Side-chain changes in a nanobody designed against a Mucilaginibacter ferredoxin subunit

An arginine on a β-strand, beside a patch of valine and leucine side chains, distinguished the site addressed here. The target was the ferredoxin subunit of a nitrite reductase or ring-hydroxylating dioxygenase from Mucilaginibacter, or possibly one domain of it, and the binder was a 115-residue nanobody. All structures and binding effects were computed, not measured.

Target sequence: MKWYKVLGLVCMEGIFIKKVKVGSKSICLVNFESKLYAVSAKCPHAGADLSEGLCVRQLIVCPYHRYTYNLETGKGGEGQNDFIETYPVEVKEDGVYVGVASIWDKLRGFK

Starting nanobody sequence: QVQLQESGGGLVQAGGSLRLSCAASGSISSKYPTTWYRQAPGKQREWVATMINDPRIFYASSVEGRFTLSRDNAKNTVYLQMNSLKPEDTAVYYCNLMIRRKNYWGQGTQVTVSS

Predicted complex (target, then binder):
């Protein structure tokens, strides 16, 4: 598991979706009601940029087709049969960190 | 360009009702999510309700059961029906329409609930 500090976060208040680079990945960092989530920025259905969408409770909503994904599990909404990748988030005194599993971690079955 | 016109605010006694309207220019209201927020003086802006589309509508716990979102597609308008109003509901209510990265806001409409 590699941990990356998220750069450029000035304010952590309110509801927001921010697209960030974490290593080679584009990730949506989502804050809703004081809970922070990290998910893939790419909608699997049509490749839309999920950072241009909307966050409602535990869901992120694709801006083009209104497909939804659960921010905790990555599971697509009813009838979608798809999912997005989620990433662990840690809030430390010096900033926000996002964890990315390596290929070796995935091959060994780490979660 | 999208323009939003809010209306329906006013002064009402506790227990009363108001209906807020958010009218959008063009034929885009049914395609894009619409959200209501509110802000009381000296407080942070609070999420109230979101319509992703019919029937996917979500409410803040503080208003669930009392407020109802609806849409009139012919008028390109989203409504917030507010019943059983409490003094705590006193705020400026803002309508937001998000199209990709662009946010469109109304000017806000004042709701004042007297005890």
């Amino acid at each position: 598991m590699k941990w990356y500090k998220v750069l450029g976060l000035v304010c952590m208040e309110g509801i927001f979706i921010k697209k960030v680079k974490v290593g080679s990945k584009s990730i949506c960092l989502v804050n809703f009601e004081s809970k922070l989530y990290a998910v893939s920025a790419k909608c699997p259905h049509a490749g839309a940029d999920l950072s241009e969408g909307l966050c409602v409770r535990q869901l992120i909503v694709c801006p083009y087709h209104r497909y939804t994904y659960n921010l905790e599990t990555g599971k697509g909404g009813e009838g979608q049969n798809d999912f997005i990748e989620t990433y662990p988030v840690e809030v430390k005194e010096d900033g926000v960190y996002v964890g990315v599993a390596s290929i070796w971690d995935k091959l060994r079955g780490f979660k | 360009q999208v323009q939003l016109q809010e209306s329906g605010g006013g002064l009402v006694q506790a227990g009363g009702s108001l209906r807020l309207s958010c009218a959008a220019s063009g034929s885009i209201s049914s395609k894009y999510p619409t959200t209501w927020y509110r802000q009381a003086p000296g407080k942070q802006r609070e999420w109230v309700a979101t319509m992703i589309n019919d029937p996917r509508i979500f409410y803040a716990s503080s208003v669930e059961g009392r407020f109802t979102l609806s849409r009139d597609n012919a008028k390109n308008t989203v409504y917030l029906q507010m019943n059983s109003l409490k003094p705590e509901d006193t705020a400026v209510y803002y309508c937001n329409l998000m199209i990709r990265r662009k946010n469109y806001w109304g000017q806000g409409t004042q709701v004042t609930v007297s005890s």

Numbering is sequential along each chain and follows no antibody scheme. In the starting model, the binder's CDR1 and CDR2 loops met target Arg66 and the hydrophobic Leu54, Val56, Leu59 and Val61, while CDR3 reached target Asp49, Glu52 and Tyr64. Each trial was compared with the parent sequence, the best design at that point.

(1) With Arg101Lys applied in CDR3, predicted binding was maintained. The arginine had formed salt bridges with target Asp49 and Glu52, whereas the shorter lysine paired only with Glu52 and still lay against it. The link to Asp49 therefore appeared to contribute little. The parent sequence kept Arg101.

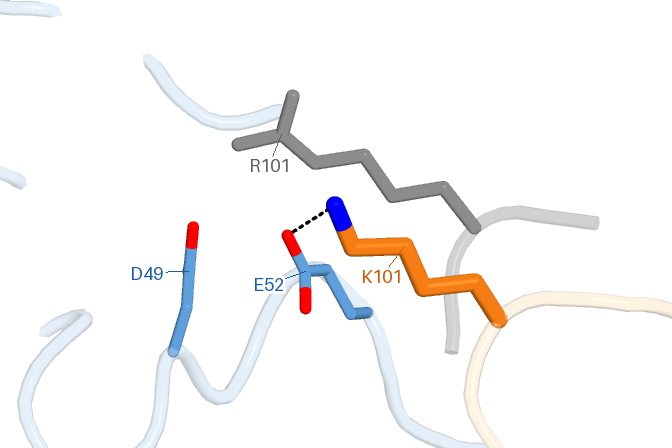
Arg101Lys is shown with the old side chain in gray, the new one in orange, and target Asp49 and Glu52 in blue. The close-ups each come from a single predicted structure, whose polar contacts are dashed; the description keeps to bonds found in a majority of the models.

(2) When Phe58Tyr was made in CDR2, binding was predicted to be comparable. Either ring rested on target Val56 and Leu59, and tyrosine also reached target Arg57. The shared aromatic ring probably supplied the useful contact, with little added by the hydroxyl. Phe58 was retained.

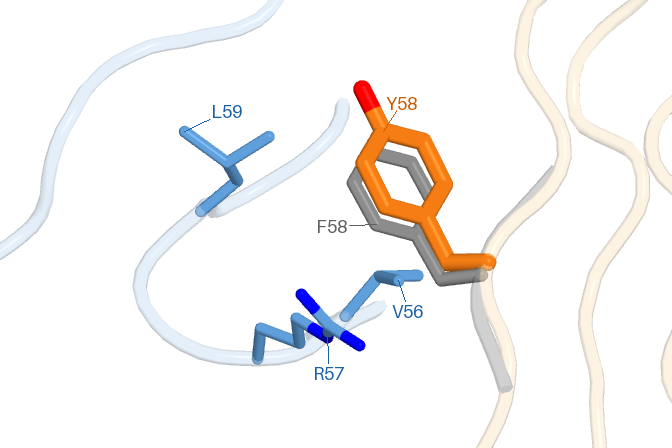
Phe58Tyr is shown with target Val56, Arg57 and Leu59.

(3) For the Arg101Gly variant, computed affinity rose relative to the parent sequence. The salt bridges to target Asp49 and Glu52 disappeared, and glycine only grazed target Glu52 and Pro63, so the contacts did not explain the gain. Exposed ion pairs often barely repay the cost of shedding water, and glycine may have allowed CDR3 a more favorable backbone conformation. The change was carried forward.

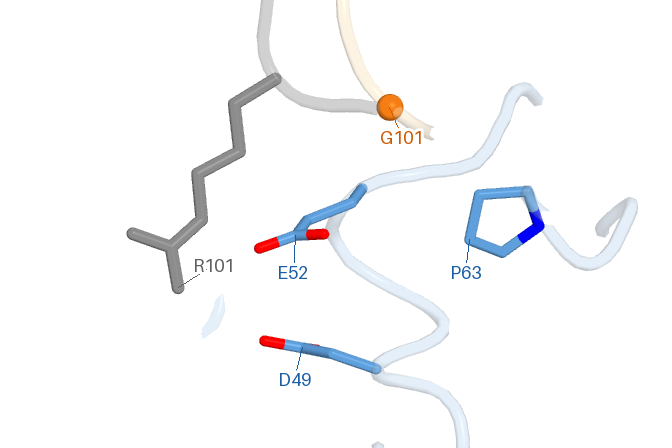
Arg101Gly is shown with target Asp49, Glu52 and Pro63.

(4) Once Asn103His was introduced in CDR3, the nanobody became a tighter binder in the model. Asparagine had made no persistent contact, whereas histidine hydrogen-bonded to the backbone of target Glu52 and Gly53, plausibly because its ring carried a donor farther out. Elsewhere, binder Tyr37 settled against target Ile15, while binder Gln44 lost its hydrogen bond to target Glu13 and binder Ile52 left target Val56. His103 entered the parent sequence.

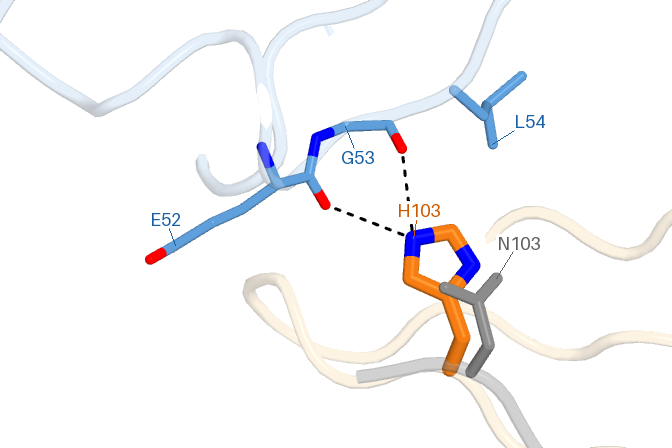
Asn103His is shown with target Glu52, Gly53 and Leu54.

(5) With Ile52Val and Tyr59Arg applied together in CDR2, predicted binding was reduced. Valine kept the isoleucine's contacts with target Val61 and Arg66, though with less hydrophobic surface to offer. Position 59 lost its backbone hydrogen bond to target Arg57, and binder Glu64 lost its salt bridge to the same residue, while the bond from binder Gln44 to target Glu13 returned. A new positive charge near Arg57 may have been unfavorable, but the effects of the two changes could not be separated. Neither was kept.

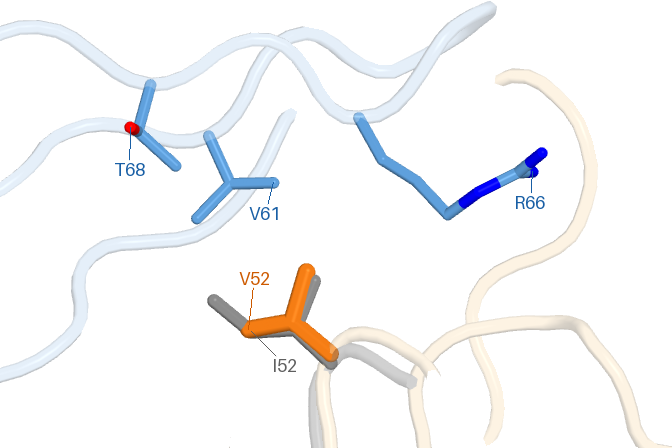
Ile52Val is shown with target Val61, Arg66 and Thr68.

(6) When His103Ser was made, binding was expected to be poorer. Serine was apparently too short to reach the backbone of target Glu52 and Gly53, and binder Met98 also lost contact with target Pro63. Recovery of the hydrogen bond between binder Gln44 and target Glu13 did not compensate. Like trial 4, this pointed to the value of His103, which was retained.

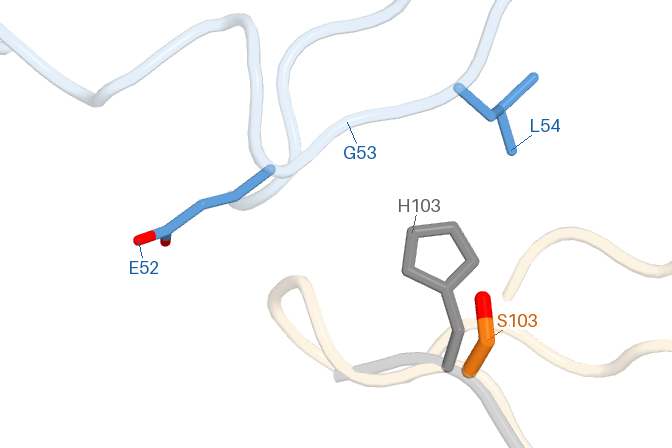
His103Ser is shown with target Glu52, Gly53 and Leu54.

(7) For the Tyr32Lys variant in CDR1, modelled affinity stayed level. Tyrosine had only skimmed target Arg66, and lysine placed a positive charge near it. Any repulsion seemed small, perhaps because a flexible side chain at the rim could remain in water. The parent sequence was unchanged.

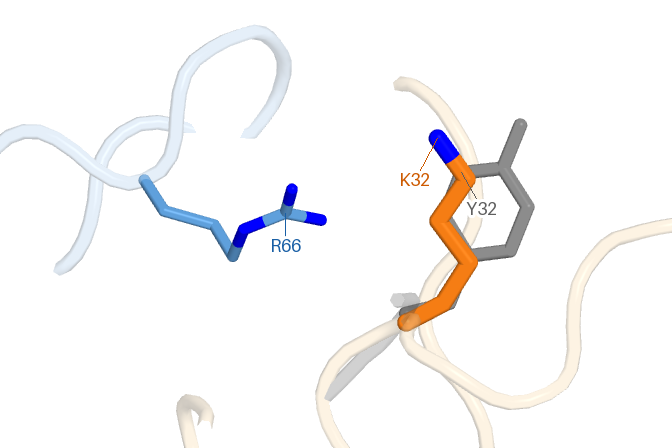
Tyr32Lys is shown with target Arg66.

(8) Once Asn53Asp in CDR2 and Ile99Asp in CDR3 were introduced, the nanobody was predicted to bind more tightly. Neither original residue had engaged the target consistently. Asp53 made glancing contact with target Arg66, Asp99 still had no lasting partner, and binder Gln44 regained its hydrogen bond to target Glu13. Added negative charge may have suited the surroundings of Arg66, but the contacts explained little and neither change could be credited alone. Both were carried forward.

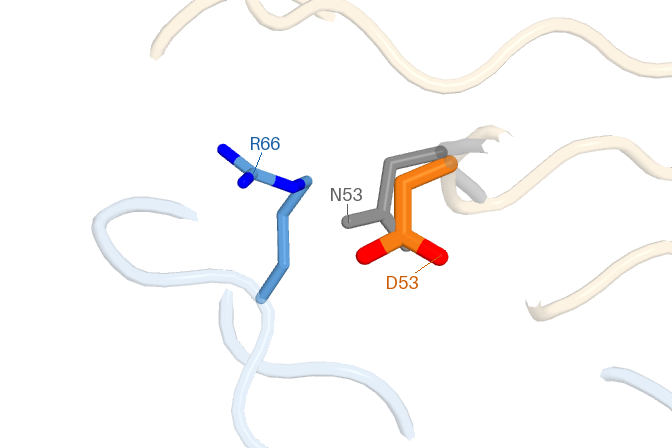
Asn53Asp is shown with target Arg66.

(9) With Arg100Trp applied in CDR3, computed binding was maintained. By this stage Arg100 no longer formed its initial salt bridge with target Glu52 and simply leaned on target Tyr64, as tryptophan also did. This suggested that the position needed contact surface more than charge. Binder Arg56 also ceased to crowd the like charge of target Arg66, without net benefit. Arg100 stayed.

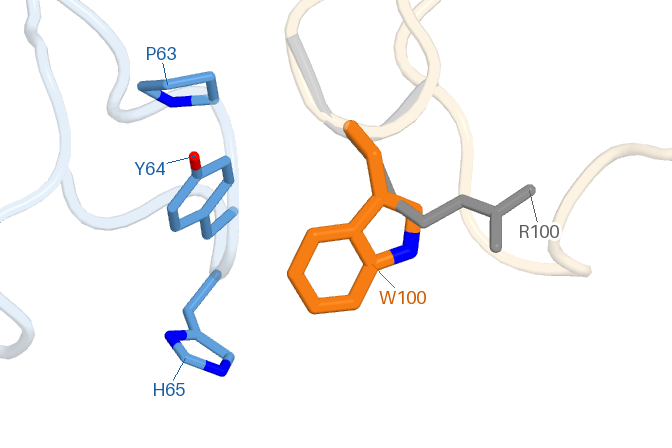
Arg100Trp is shown with target Pro63, Tyr64 and His65.

(10) When Thr50Phe was made in CDR2, binding was predicted to be far poorer. Threonine had sat against target Val56, and the ring spread across target Leu54, Val56 and Val61. Binder Phe58 lost its own contact with Val56, while binder Trp47 gained a hydrogen bond to target Glu33. Although chemically suited to the patch, phenylalanine was probably too bulky and disturbed the fit of its neighbors. Thr50 was retained.

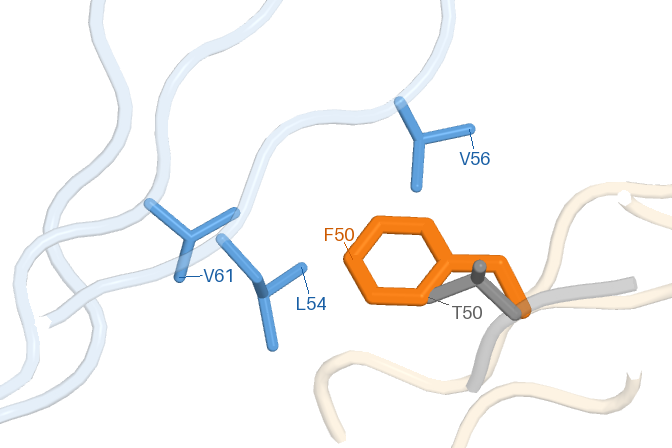
Thr50Phe is shown with target Leu54, Val56 and Val61.

(11) For the Lys31Glu variant in CDR1, predicted affinity stayed level. Both side chains lay along target Arg66, and glutamate replaced a like-charge approach with a salt bridge. As in trial 7, charge on this loop seemed to matter little, possibly because solvent screened it. The change was not adopted.

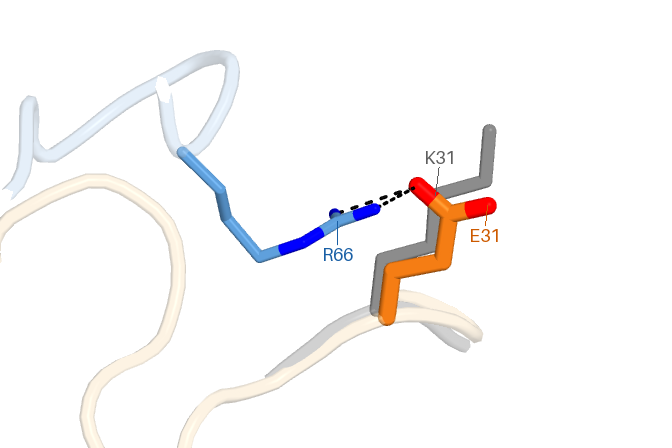
Lys31Glu is shown with target Arg66.

(12) Once Ile52Pro was introduced, the nanobody became a much weaker binder in the model. Isoleucine had fitted against target Val61 and Arg66, whereas proline met target Val56 instead. Binder Arg56 also lost its hydrogen bond to the Arg66 backbone and its proximity to that residue's charge. Proline, which restricts the backbone and lacks an amide hydrogen, may have reshaped CDR2 besides removing the original packing. Ile52 was kept.

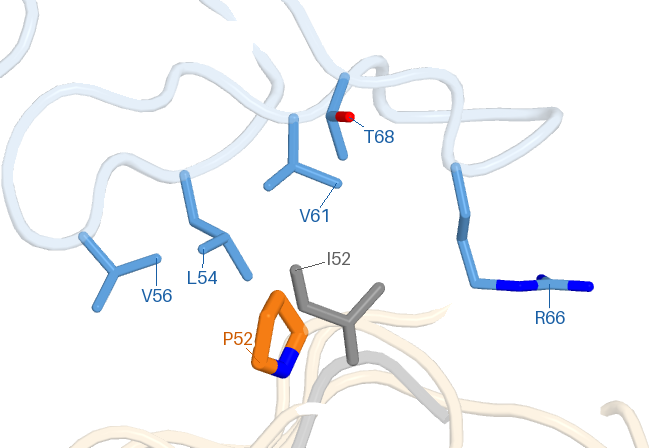
Ile52Pro is shown with target Leu54, Val56, Val61, Arg66 and Thr68.

(13) With Gly101Asn and His103Arg applied, predicted binding was reduced. Where glycine had hardly engaged the target, asparagine lay against target Glu52 and Tyr64 and hydrogen-bonded to them. Arginine preserved the bonds to the backbone of target Glu52 and Gly53, but binder Met98 lost target Pro63. The added polar contacts may have been outweighed by the loss of glycine's flexibility or the cost of ordering a long arginine, and the trial could not distinguish these. Both changes were discarded.

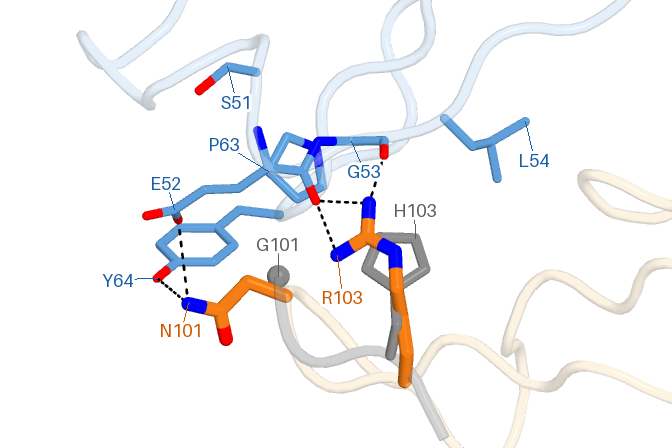
Gly101Asn and His103Arg are shown with target Ser51, Glu52, Gly53, Leu54, Pro63 and Tyr64.

(14) When Ile52Ala was made, binding was expected to be far poorer. Alanine no longer reached target Val61 and only brushed target Arg66. The like-charge approach of binder Arg56 to Arg66 was relieved, but this did not offset the loss. Together with the proline result, this implied that position 52 needed enough hydrophobic bulk to cover Val61 and the aliphatic part of Arg66. The parent sequence kept Ile52.

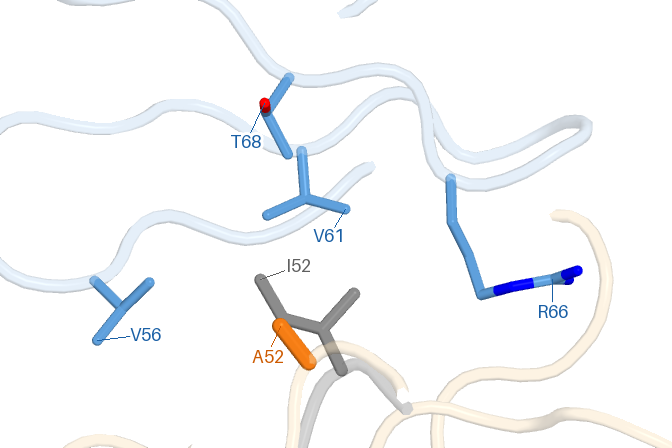
Ile52Ala is shown with target Val56, Val61, Arg66 and Thr68.

(15) For the variant carrying Tyr59Met and Arg100Lys, computed affinity stayed level. Methionine preserved the backbone hydrogen bond to target Arg57, unlike the arginine of trial 5, and lysine took over the contact with target Tyr64. Both positions appeared tolerant provided these interactions survived. Neither change was carried forward.

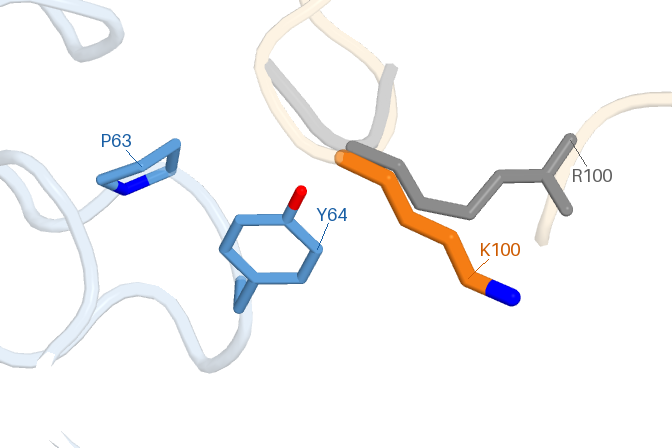
Arg100Lys is shown with target Pro63 and Tyr64.

(16) Once Phe58Tyr and Met98Leu were introduced, the nanobody was predicted to bind neither more tightly nor more weakly. Tyrosine again covered target Val56 and Leu59, and leucine in CDR3 reproduced the methionine's contacts with target Gly53, Leu54 and Pro63. A new main-chain hydrogen bond between binder Gly101 and target Pro63 brought no evident gain. Similar side chains seemed interchangeable here, and the parent sequence stood.

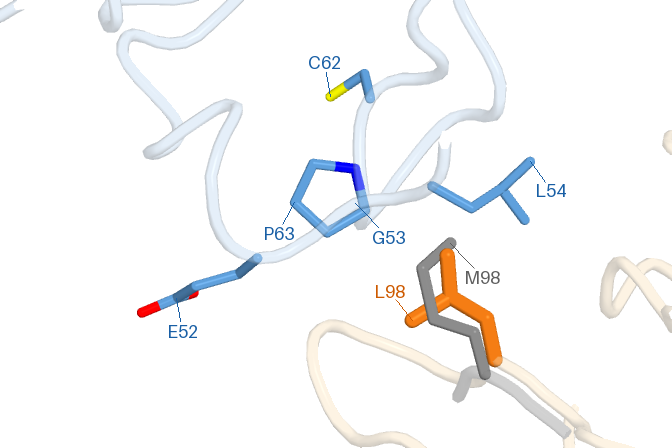
Met98Leu is shown with target Glu52, Gly53, Leu54, Cys62 and Pro63.

The best design was that of trial 8, which carried Asn53Asp, Ile99Asp, Arg101Gly and Asn103His. It was predicted to bind far better than the starting nanobody, and its interface was modelled with confidence.

Final nanobody sequence: QVQLQESGGGLVQAGGSLRLSCAASGSISSKYPTTWYRQAPGKQREWVATMIDDPRIFYASSVEGRFTLSRDNAKNTVYLQMNSLKPEDTAVYYCNLMDRGKHYWGQGTQVTVSS

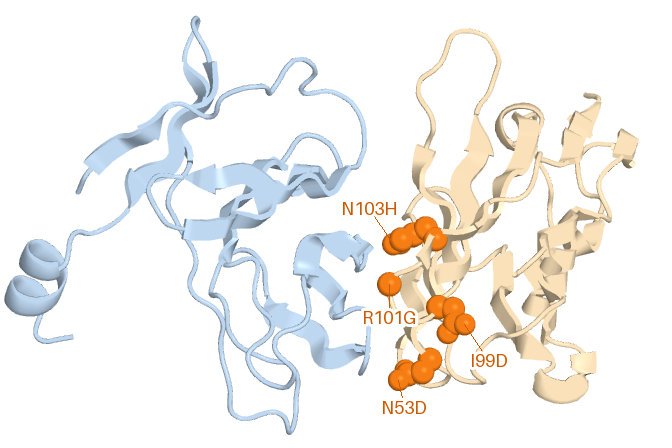
The final complex is shown with the target in pale blue, the binder in pale orange, and side chains that differ from the start as orange spheres.

Overall, the predictions favored a closely fitted cover for the target's hydrophobic patch. In CDR2 this meant isoleucine at position 52 against target Val61 and Arg66, a compact residue such as threonine at 50 against target Val56, and phenylalanine or tyrosine at 58 over target Val56 and Leu59. In CDR3 it meant methionine or leucine at 98 on target Gly53, Leu54 and Pro63, glycine at 101, and histidine at 103 to bond with the backbone of target Glu52 and Gly53. Binder Pro33, Tyr37, Gln44, Trp47 and Arg56 also lined the interface but were never varied.

Aspartates at binder positions 53 and 99 were favored as a pair, whereas positions 31, 32 and 100 tolerated changes of charge. The predictions most strongly disfavored a bulky ring at 50 and alanine or proline at 52. They also disfavored a short side chain at 103, Val52 combined with Arg59, and Asn101 combined with Arg103. On this target, side-chain fit and hydrogen bonding to the backbone were better guides to predicted binding than additional salt bridges.